# Side-chain swaps in a minibinder against a DUF1273 protein

The target was a DUF1273 domain-containing protein from Bacteroides.

Target sequence: MNNLHSKAIAFTGHRFIPFERQPKLKSLLRQSIANIYKQGYYTYYCGMAIGFDLLASEVIISMKEQSYPNLKLIAVVPYRNQSERFSQRDKQRYNNALSKADKVIVLSENYTPKCFLQRNDYMLDHTSCVFAYLSRIDRGGTYYTCKKAVDRRISVVNFFSEQHPQINNNHITK

Starting binder: MSEFFKFFKDLFFSYLEENFSDLSSEESRDQLYNFFREEVYDGYEEFLIKNPDASDEEIRSFLSDVFRRVIRSLRRFLQ

Predicted starting complex, target first:
Amino acid sequence: MNNLHSKAIAFTGHRFIPFERQPKLKSLLRQSIANIYKQGYYTYYCGMAIGFDLLASEVIISMKEQSYPNLKLIAVVPYRNQSERFSQRDKQRYNNALSKADKVIVLSENYTPKCFLQRNDYMLDHTSCVFAYLSRIDRGGTYYTCKKAVDRRISVVNFFSEQHPQINNNHITK
Amino acid sequence: MSEFFKFFKDLFFSYLEENFSDLSSEESRDQLYNFFREEVYDGYEEFLIKNPDASDEEIRSFLSDVFRRVIRSLRRFLQ
């Protein structure tokens, strides 16, 4: 109900991240998560898609197990069998992340055409900031999720940047 | 509709087997599949935003068009 008081972050990003970009992305995520942890940001909503979602969920889990015990991962699964068509490696990552999530919310038992959009809306309704990995600023579902966040005055931090992520209160920036 | 995504996965790997059988590792094939999934699912989400009342037939037509476009891109990129 009261998501305007939430110190919670939603993840949104592309399903593909080249291997060579992943170590720096993990490092930037750890740095940002650690920084806002000091400010009381503990709760992270993740849609559990492949790519950015799995990578980010693993960062949260790793940090929680190391030095950040108050971190919470809330998995928001668009439909029960989302991982059915993942590769075997990504199924293993997905199952491991779900087993370690603090809460698993399944929005639908079966696939529906709008299930991914409904998952994205659910996460935006419960968060005050989005951590994004957005490389295409003019098209795609990830772009439109970030645009919807900006339109709702939810801060968006885009980790696609080669340097430091920036919070944009009004517009999506690289 | 879920079966349609299964169909595309099977078709994609059949395409790789027939045209790029010398791709050396399962990891390389999985990365190409994840690239394929990004193009399909990211595009699908946009399509539904712009066409909230799309019929099953319109969705199938869109996905078929995306599949053909992605395969052309992969053929050019890999060759």

Every structure and binding outcome here was computed, and none was measured.

## F5H and E46M

In predicted binding, the F5H/E46M mutant fell far short of the starting binder, which remained the working design. Binder Phe5 had rested on target Tyr111, while binder Glu46 had lain against target Arg139, Gly140 and Tyr144, hydrogen-bonding to the Gly140 backbone. The mutant could not be placed reliably, and neither swap could be singled out.

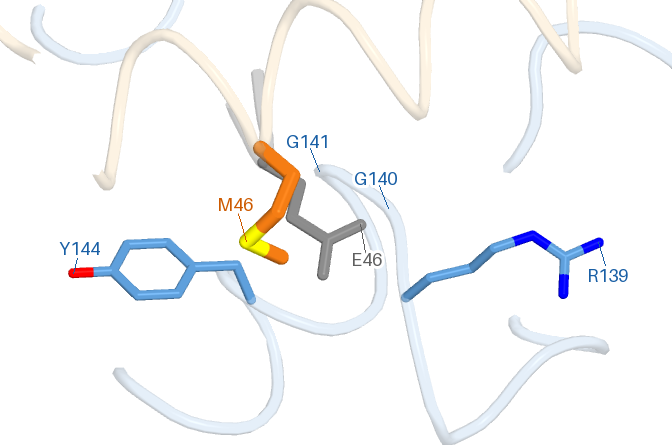
E46M beside target Arg139, Gly140 and Tyr144, with the old side chain gray, the new one orange and target residues blue. Each close-up shows one of several predicted models, with close polar atoms joined by dashes; only those that persist from model to model count as bonds in the text.

## S2D and L48Y

S2D with L48Y gave a much looser predicted binder than the working design. Binder Ser2 had hydrogen-bonded to target Arg85, and binder Leu48 had touched target Pro113. With no dependable model of the new complex, the cause stayed open.

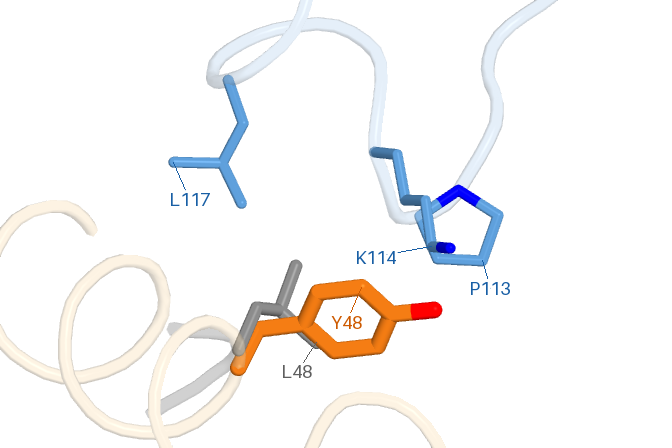
L48Y beside target Pro113, Lys114 and Leu117.

## N34T and Y41V

The N34T/Y41V mutant was predicted to perform far worse than the working design, and its placement was uncertain. Binder Asn34 had touched target Ile50 and hydrogen-bonded to target Asp90, and binder Tyr41 had leaned on target Arg15 and Phe116. Both replacements are short and beta-branched, which may have cost reach and helix stability.

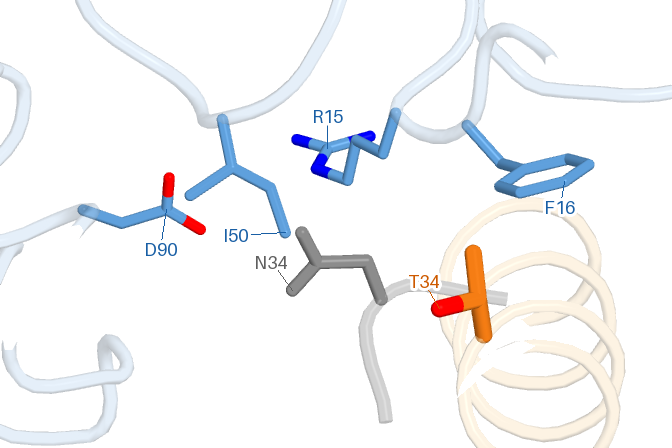
N34T among target Arg15, Phe16, Ile50 and Asp90.

## Y33K and F35Y

Predicted affinity after Y33K and F35Y was about unchanged, and neither was kept. Binder Tyr33 had hydrogen-bonded to the target's Arg85 backbone, whereas lysine found no lasting partner. Binder Arg37 bonded to that backbone instead, perhaps compensating. Binder Tyr35 preserved the aromatic contact with target Phe16.

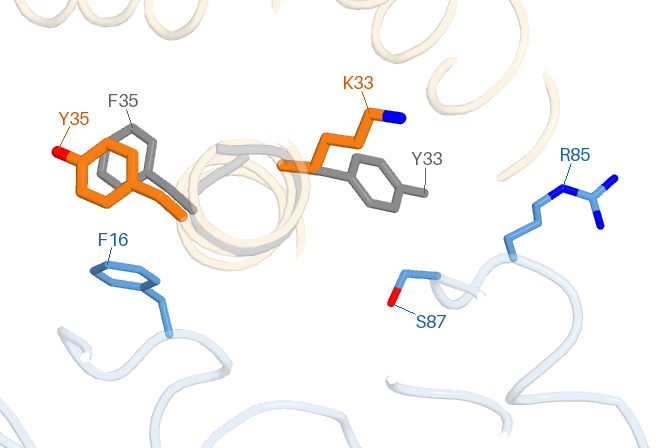
F35Y and Y33K with target Phe16, Arg85 and Ser87.

## K9L and F35Y

For the K9L/F35Y mutant, computed affinity stayed roughly level, so the working design stood. Binder Leu9 and Tyr35 met target Arg85 and Phe16, respectively, as their predecessors had. Binder Lys6 gained a salt bridge to target Glu84, while binder Tyr33 lost its hydrogen bond.

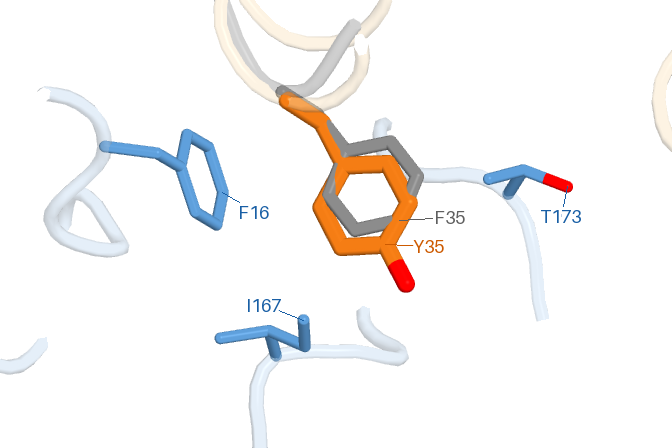
F35Y with target Phe16, Ile167 and Thr173.

## S2Q and E46G

S2Q and E46G made a worse predicted binder. Binder position 2 traded hydrogen bonds to target Arg85 for contact with target Tyr111. Lacking a side chain, binder Gly46 only grazed target Gly140, Gly141 and Tyr144, and may also have loosened its helix.

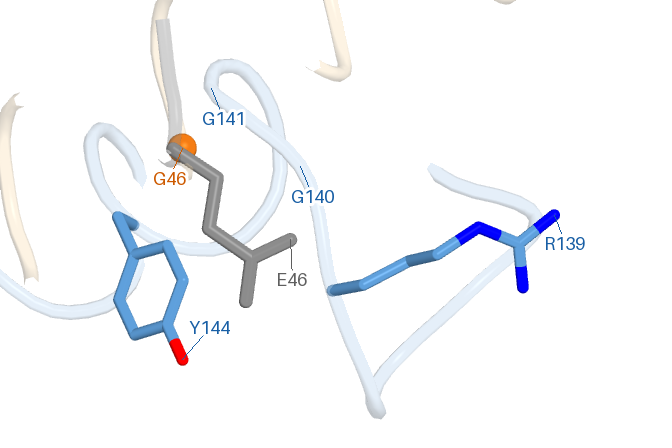
E46G beside target Arg139, Gly140, Gly141 and Tyr144.

## E38Y and E46Q

The E38Y/E46Q mutant greatly underperformed the working design in modelled binding. Binder Glu38 had nestled against target His14, Arg15 and Phe16 and formed a salt bridge with target Arg136. A bulky, neutral ring plausibly suited that basic site poorly, but binder position 46 also lost its charge, and no trustworthy arrangement emerged.

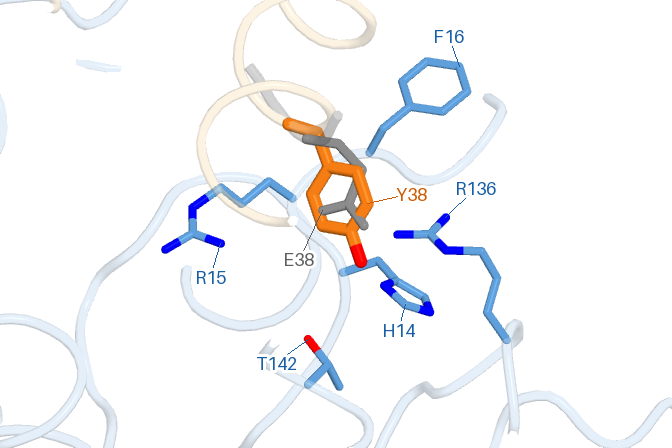
E38Y laid onto the earlier design's pose, near target His14, Arg15, Phe16 and Arg136.

## F35Y and Y41T

Pairing F35Y with Y41T produced a far looser predicted binder, with no reliable placement. Since F35Y had appeared in mutants that held level, suspicion fell on removing the binder's Tyr41 ring from target Arg15 and Phe116.

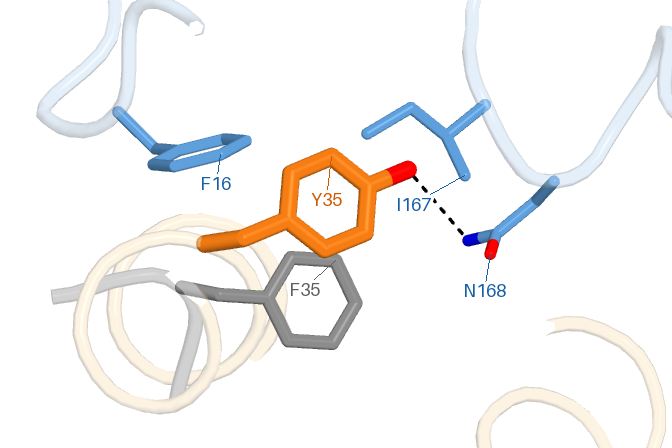
F35Y with target Phe16, Ile167 and Asn168.

## R37A and E38D

The R37A/E38D mutant was predicted to perform better and became the working design. Binder Arg37 had lain against target Ile50 and Phe86, whereas alanine merely brushed Ile50. Binder Asp38 lost glutamate's hydrogen bond to target His14 but kept its packing, its bond to the target's Arg15 backbone and its salt bridge to target Arg136. Binder Leu48 shifted from target Pro113 to Leu117. Smaller side chains may have let the helix settle better, though the contacts did not clearly explain the gain.

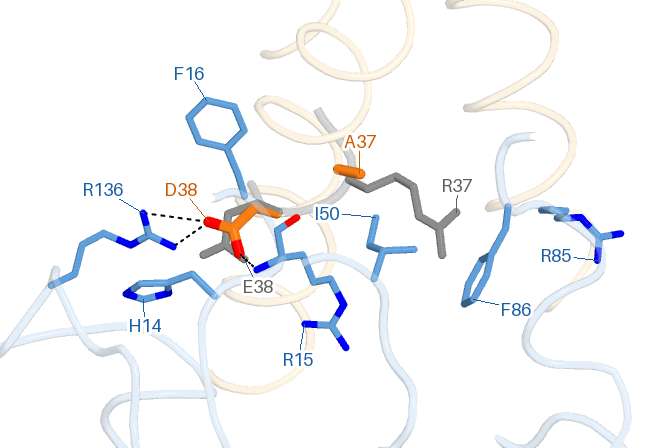
E38D and R37A among target His14, Arg15, Phe16, Ile50, Phe86 and Arg136.

## K6F and Y41V

Predicted affinity after K6F and Y41V was reduced relative to the new working design. Binder Phe6 still touched target Arg85, and binder Val41 still reached target Arg15 and Phe116, though valine offers less surface than tyrosine. Binder Glu45 lost a hydrogen bond to target Asn120, which may have contributed.

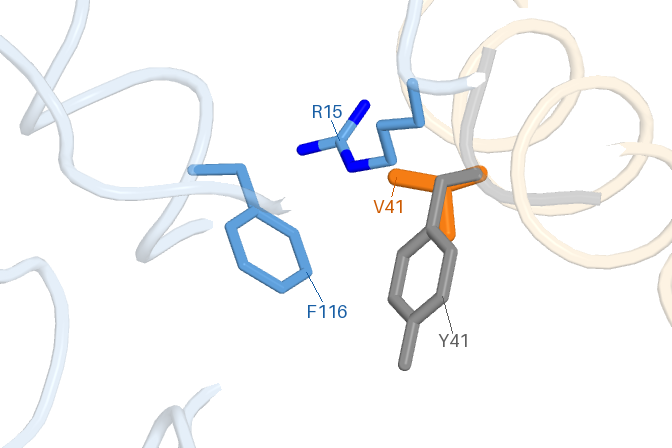
Y41V beside target Arg15 and Phe116.

## N34D and E46Q

For the N34D/E46Q mutant, computed affinity fell sharply. Binder Asn34 had rested on target Ile50, and binder Glu46 on target Arg139, Gly140 and Tyr144. The new geometry was uncertain, but adding negative charge near target Asp90 or removing it near target Arg139 could each have hurt.

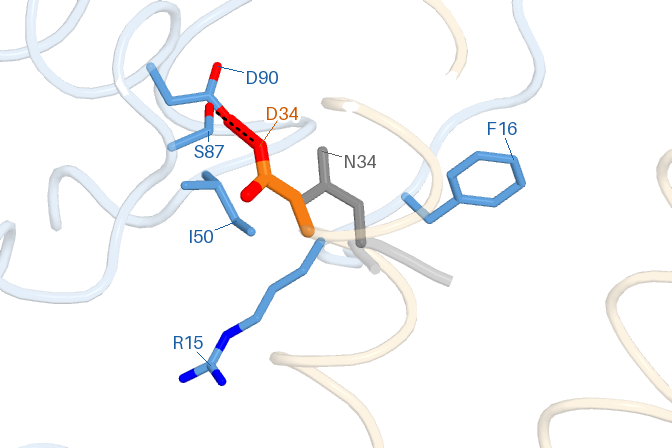
N34D among target Phe16, Ile50, Ser87 and Asp90.

## Y33F and D38E

Y33F and D38E made a much worse predicted binder. Binder position 33 lost its faint touch on target Arg85. Restoring binder Glu38 recovered the hydrogen bond to target His14 but gave up packing against target Arg15 and Phe16, and binder Glu45 lost its bond to target Asn120. This suggested that the shorter acid fitted better here, although Y33F could have shared responsibility.

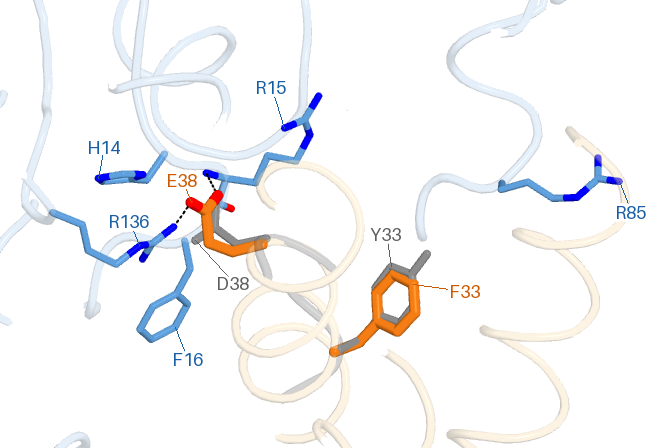
D38E and Y33F with target His14, Arg15, Phe16, Arg85 and Arg136.

## K6L and E45M

The K6L/E45M mutant's modelled binding trailed that of the working design. Binder Met45 kept glutamate's packing against target Phe116, Leu117 and Gly141, but lost the salt bridge to target Arg15 and the hydrogen bond to target Asn120. Binder Leu6 added contact with target Tyr111. Nonpolar contact apparently could not replace the polar links.

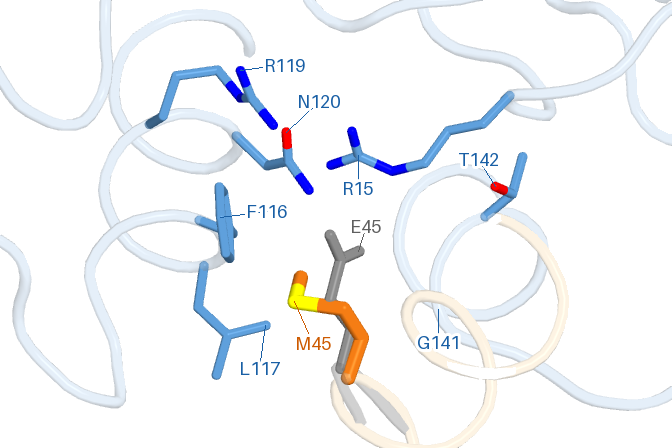
E45M among target Arg15, Phe116, Leu117, Asn120 and Gly141.

## D38F and E45W

D38F with E45W yielded a far looser predicted binder. Binder Asp38 and Glu45 had formed salt bridges with target Arg136 and Arg15, respectively. Large aromatic rings cannot supply that charge and may have crowded the site, though the complex was too uncertain to tell.

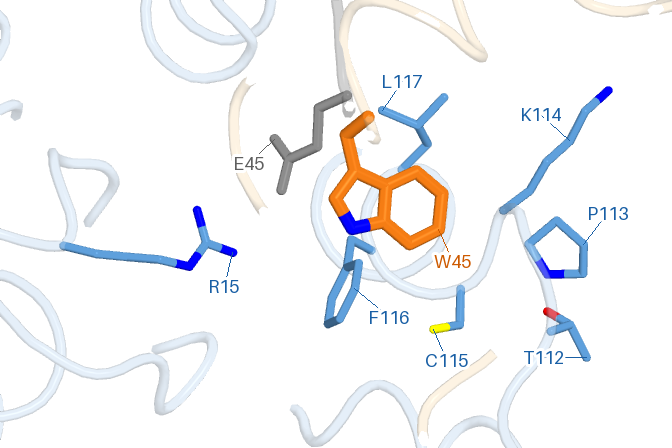
E45W laid onto the earlier design's pose, near target Arg15, Pro113, Phe116 and Leu117.

## K6E and D42Q

The K6E/D42Q mutant was predicted to perform about on par with the working design and was not adopted. Binder Gln42 lost aspartate's salt bridge to target Arg136, but kept hydrogen bonds to target Gly141 and Thr142 and added one to target His14. Binder Glu6 gained a salt bridge to target Arg85, so gains and losses may have balanced.

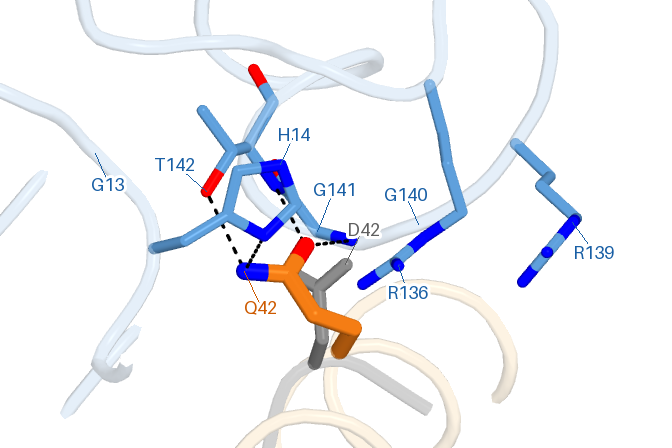
D42Q among target His14, Arg136, Gly141 and Thr142.

## F35Y and E39Q

Predicted affinity after F35Y and E39Q improved, and both joined the working design. Binder Tyr35 stayed against target Phe16. Binder Glu39, originally paired with target Arg136, by then had no persistent partner, and glutamine found none either. Binder Lys9 gained contact with target Phe86 while binder Met1 left target Tyr111. These small shifts did not explain the improvement.

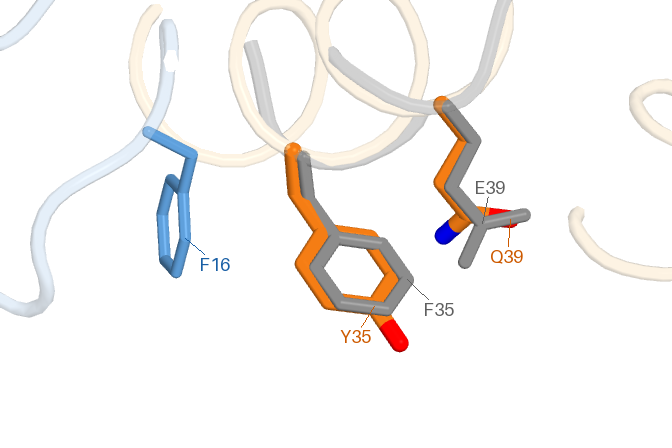
F35Y and E39Q with target Phe16.

## K6L and Y41T

For the K6L/Y41T mutant, expected affinity fell below that of the updated working design. Binder Thr41 still touched target Arg15 and Phe116 but lost tyrosine's packing and hydrogen bond with target Arg85, probably for lack of reach. Binder position 6 moved from target Glu84 to Arg85 and Tyr111.

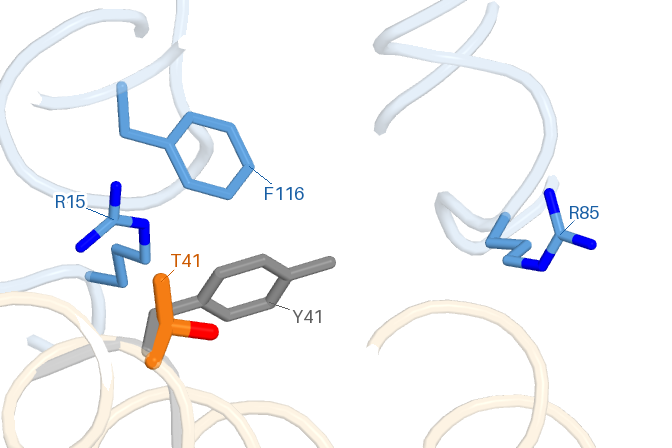
Y41T beside target Arg15, Arg85 and Phe116.

## Y41T and D42E

Y41T and D42E made a far worse predicted binder. Binder Thr41 retained only target Arg15 as a partner. Binder Glu42 hydrogen-bonded to target His14, Gly141 and Thr142 but lost the salt bridge to target Arg136 despite keeping its charge. Binder Phe5 also left target Arg85 and Tyr111, suggesting a wider disturbance.

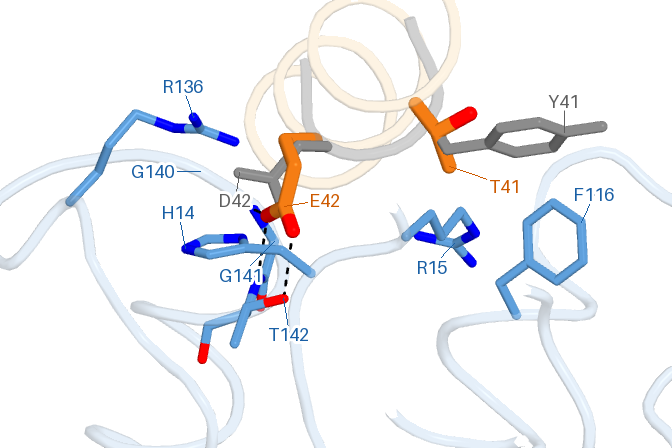
D42E and Y41T among target His14, Arg15, Phe116, Arg136 and Thr142.

## The resulting design

The best design carried R37A, E38D, F35Y and E39Q. It was predicted to bind far better than the start, with a confidently modelled interface.

Final binder: MSEFFKFFKDLFFSYLEENFSDLSSEESRDQLYNYFADQVYDGYEEFLIKNPDASDEEIRSFLSDVFRRVIRSLRRFLQ

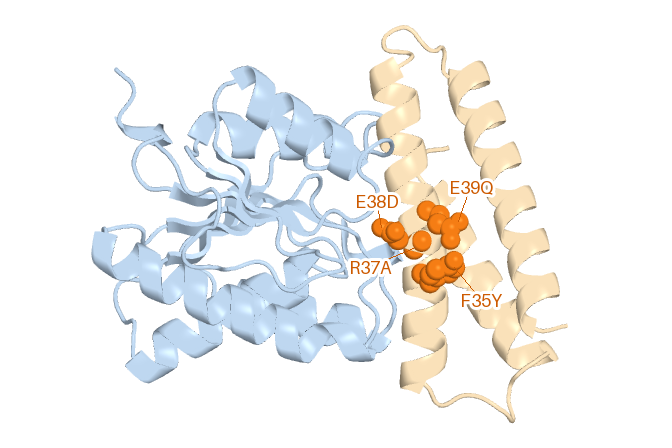
The whole final complex, with the target pale blue, the binder pale orange and side chains that differ from the start as orange spheres.

## What this target wanted from a binder

The predictions favored an acidic face on the binder's second helix, set against a basic patch of the target. Binder Asp38 and Asp42 paired with target Arg136 and hydrogen-bonded to nearby target backbone, while binder Glu45 linked target Arg15 and Asn120. Binder Glu46 lay against target Arg139, Gly140 and Tyr144. Glutamine was tolerated at binder position 42 alongside K6E.

Around those acids, the models favored binder Tyr41 spanning target Arg15, Arg85 and Phe116, an aromatic ring at binder position 35 against target Phe16, and the neutral amide of binder Asn34 beside target Ile50 and Asp90. Binder positions 37 and 39 did not need their charges.

The predictions argued against shrinking binder Tyr41, putting bulky rings at binder position 38, or replacing binder Asn34, Glu45 or Glu46. Every mutant with such a change lost ground, although the swaps always came in pairs, so each preference remained an inference.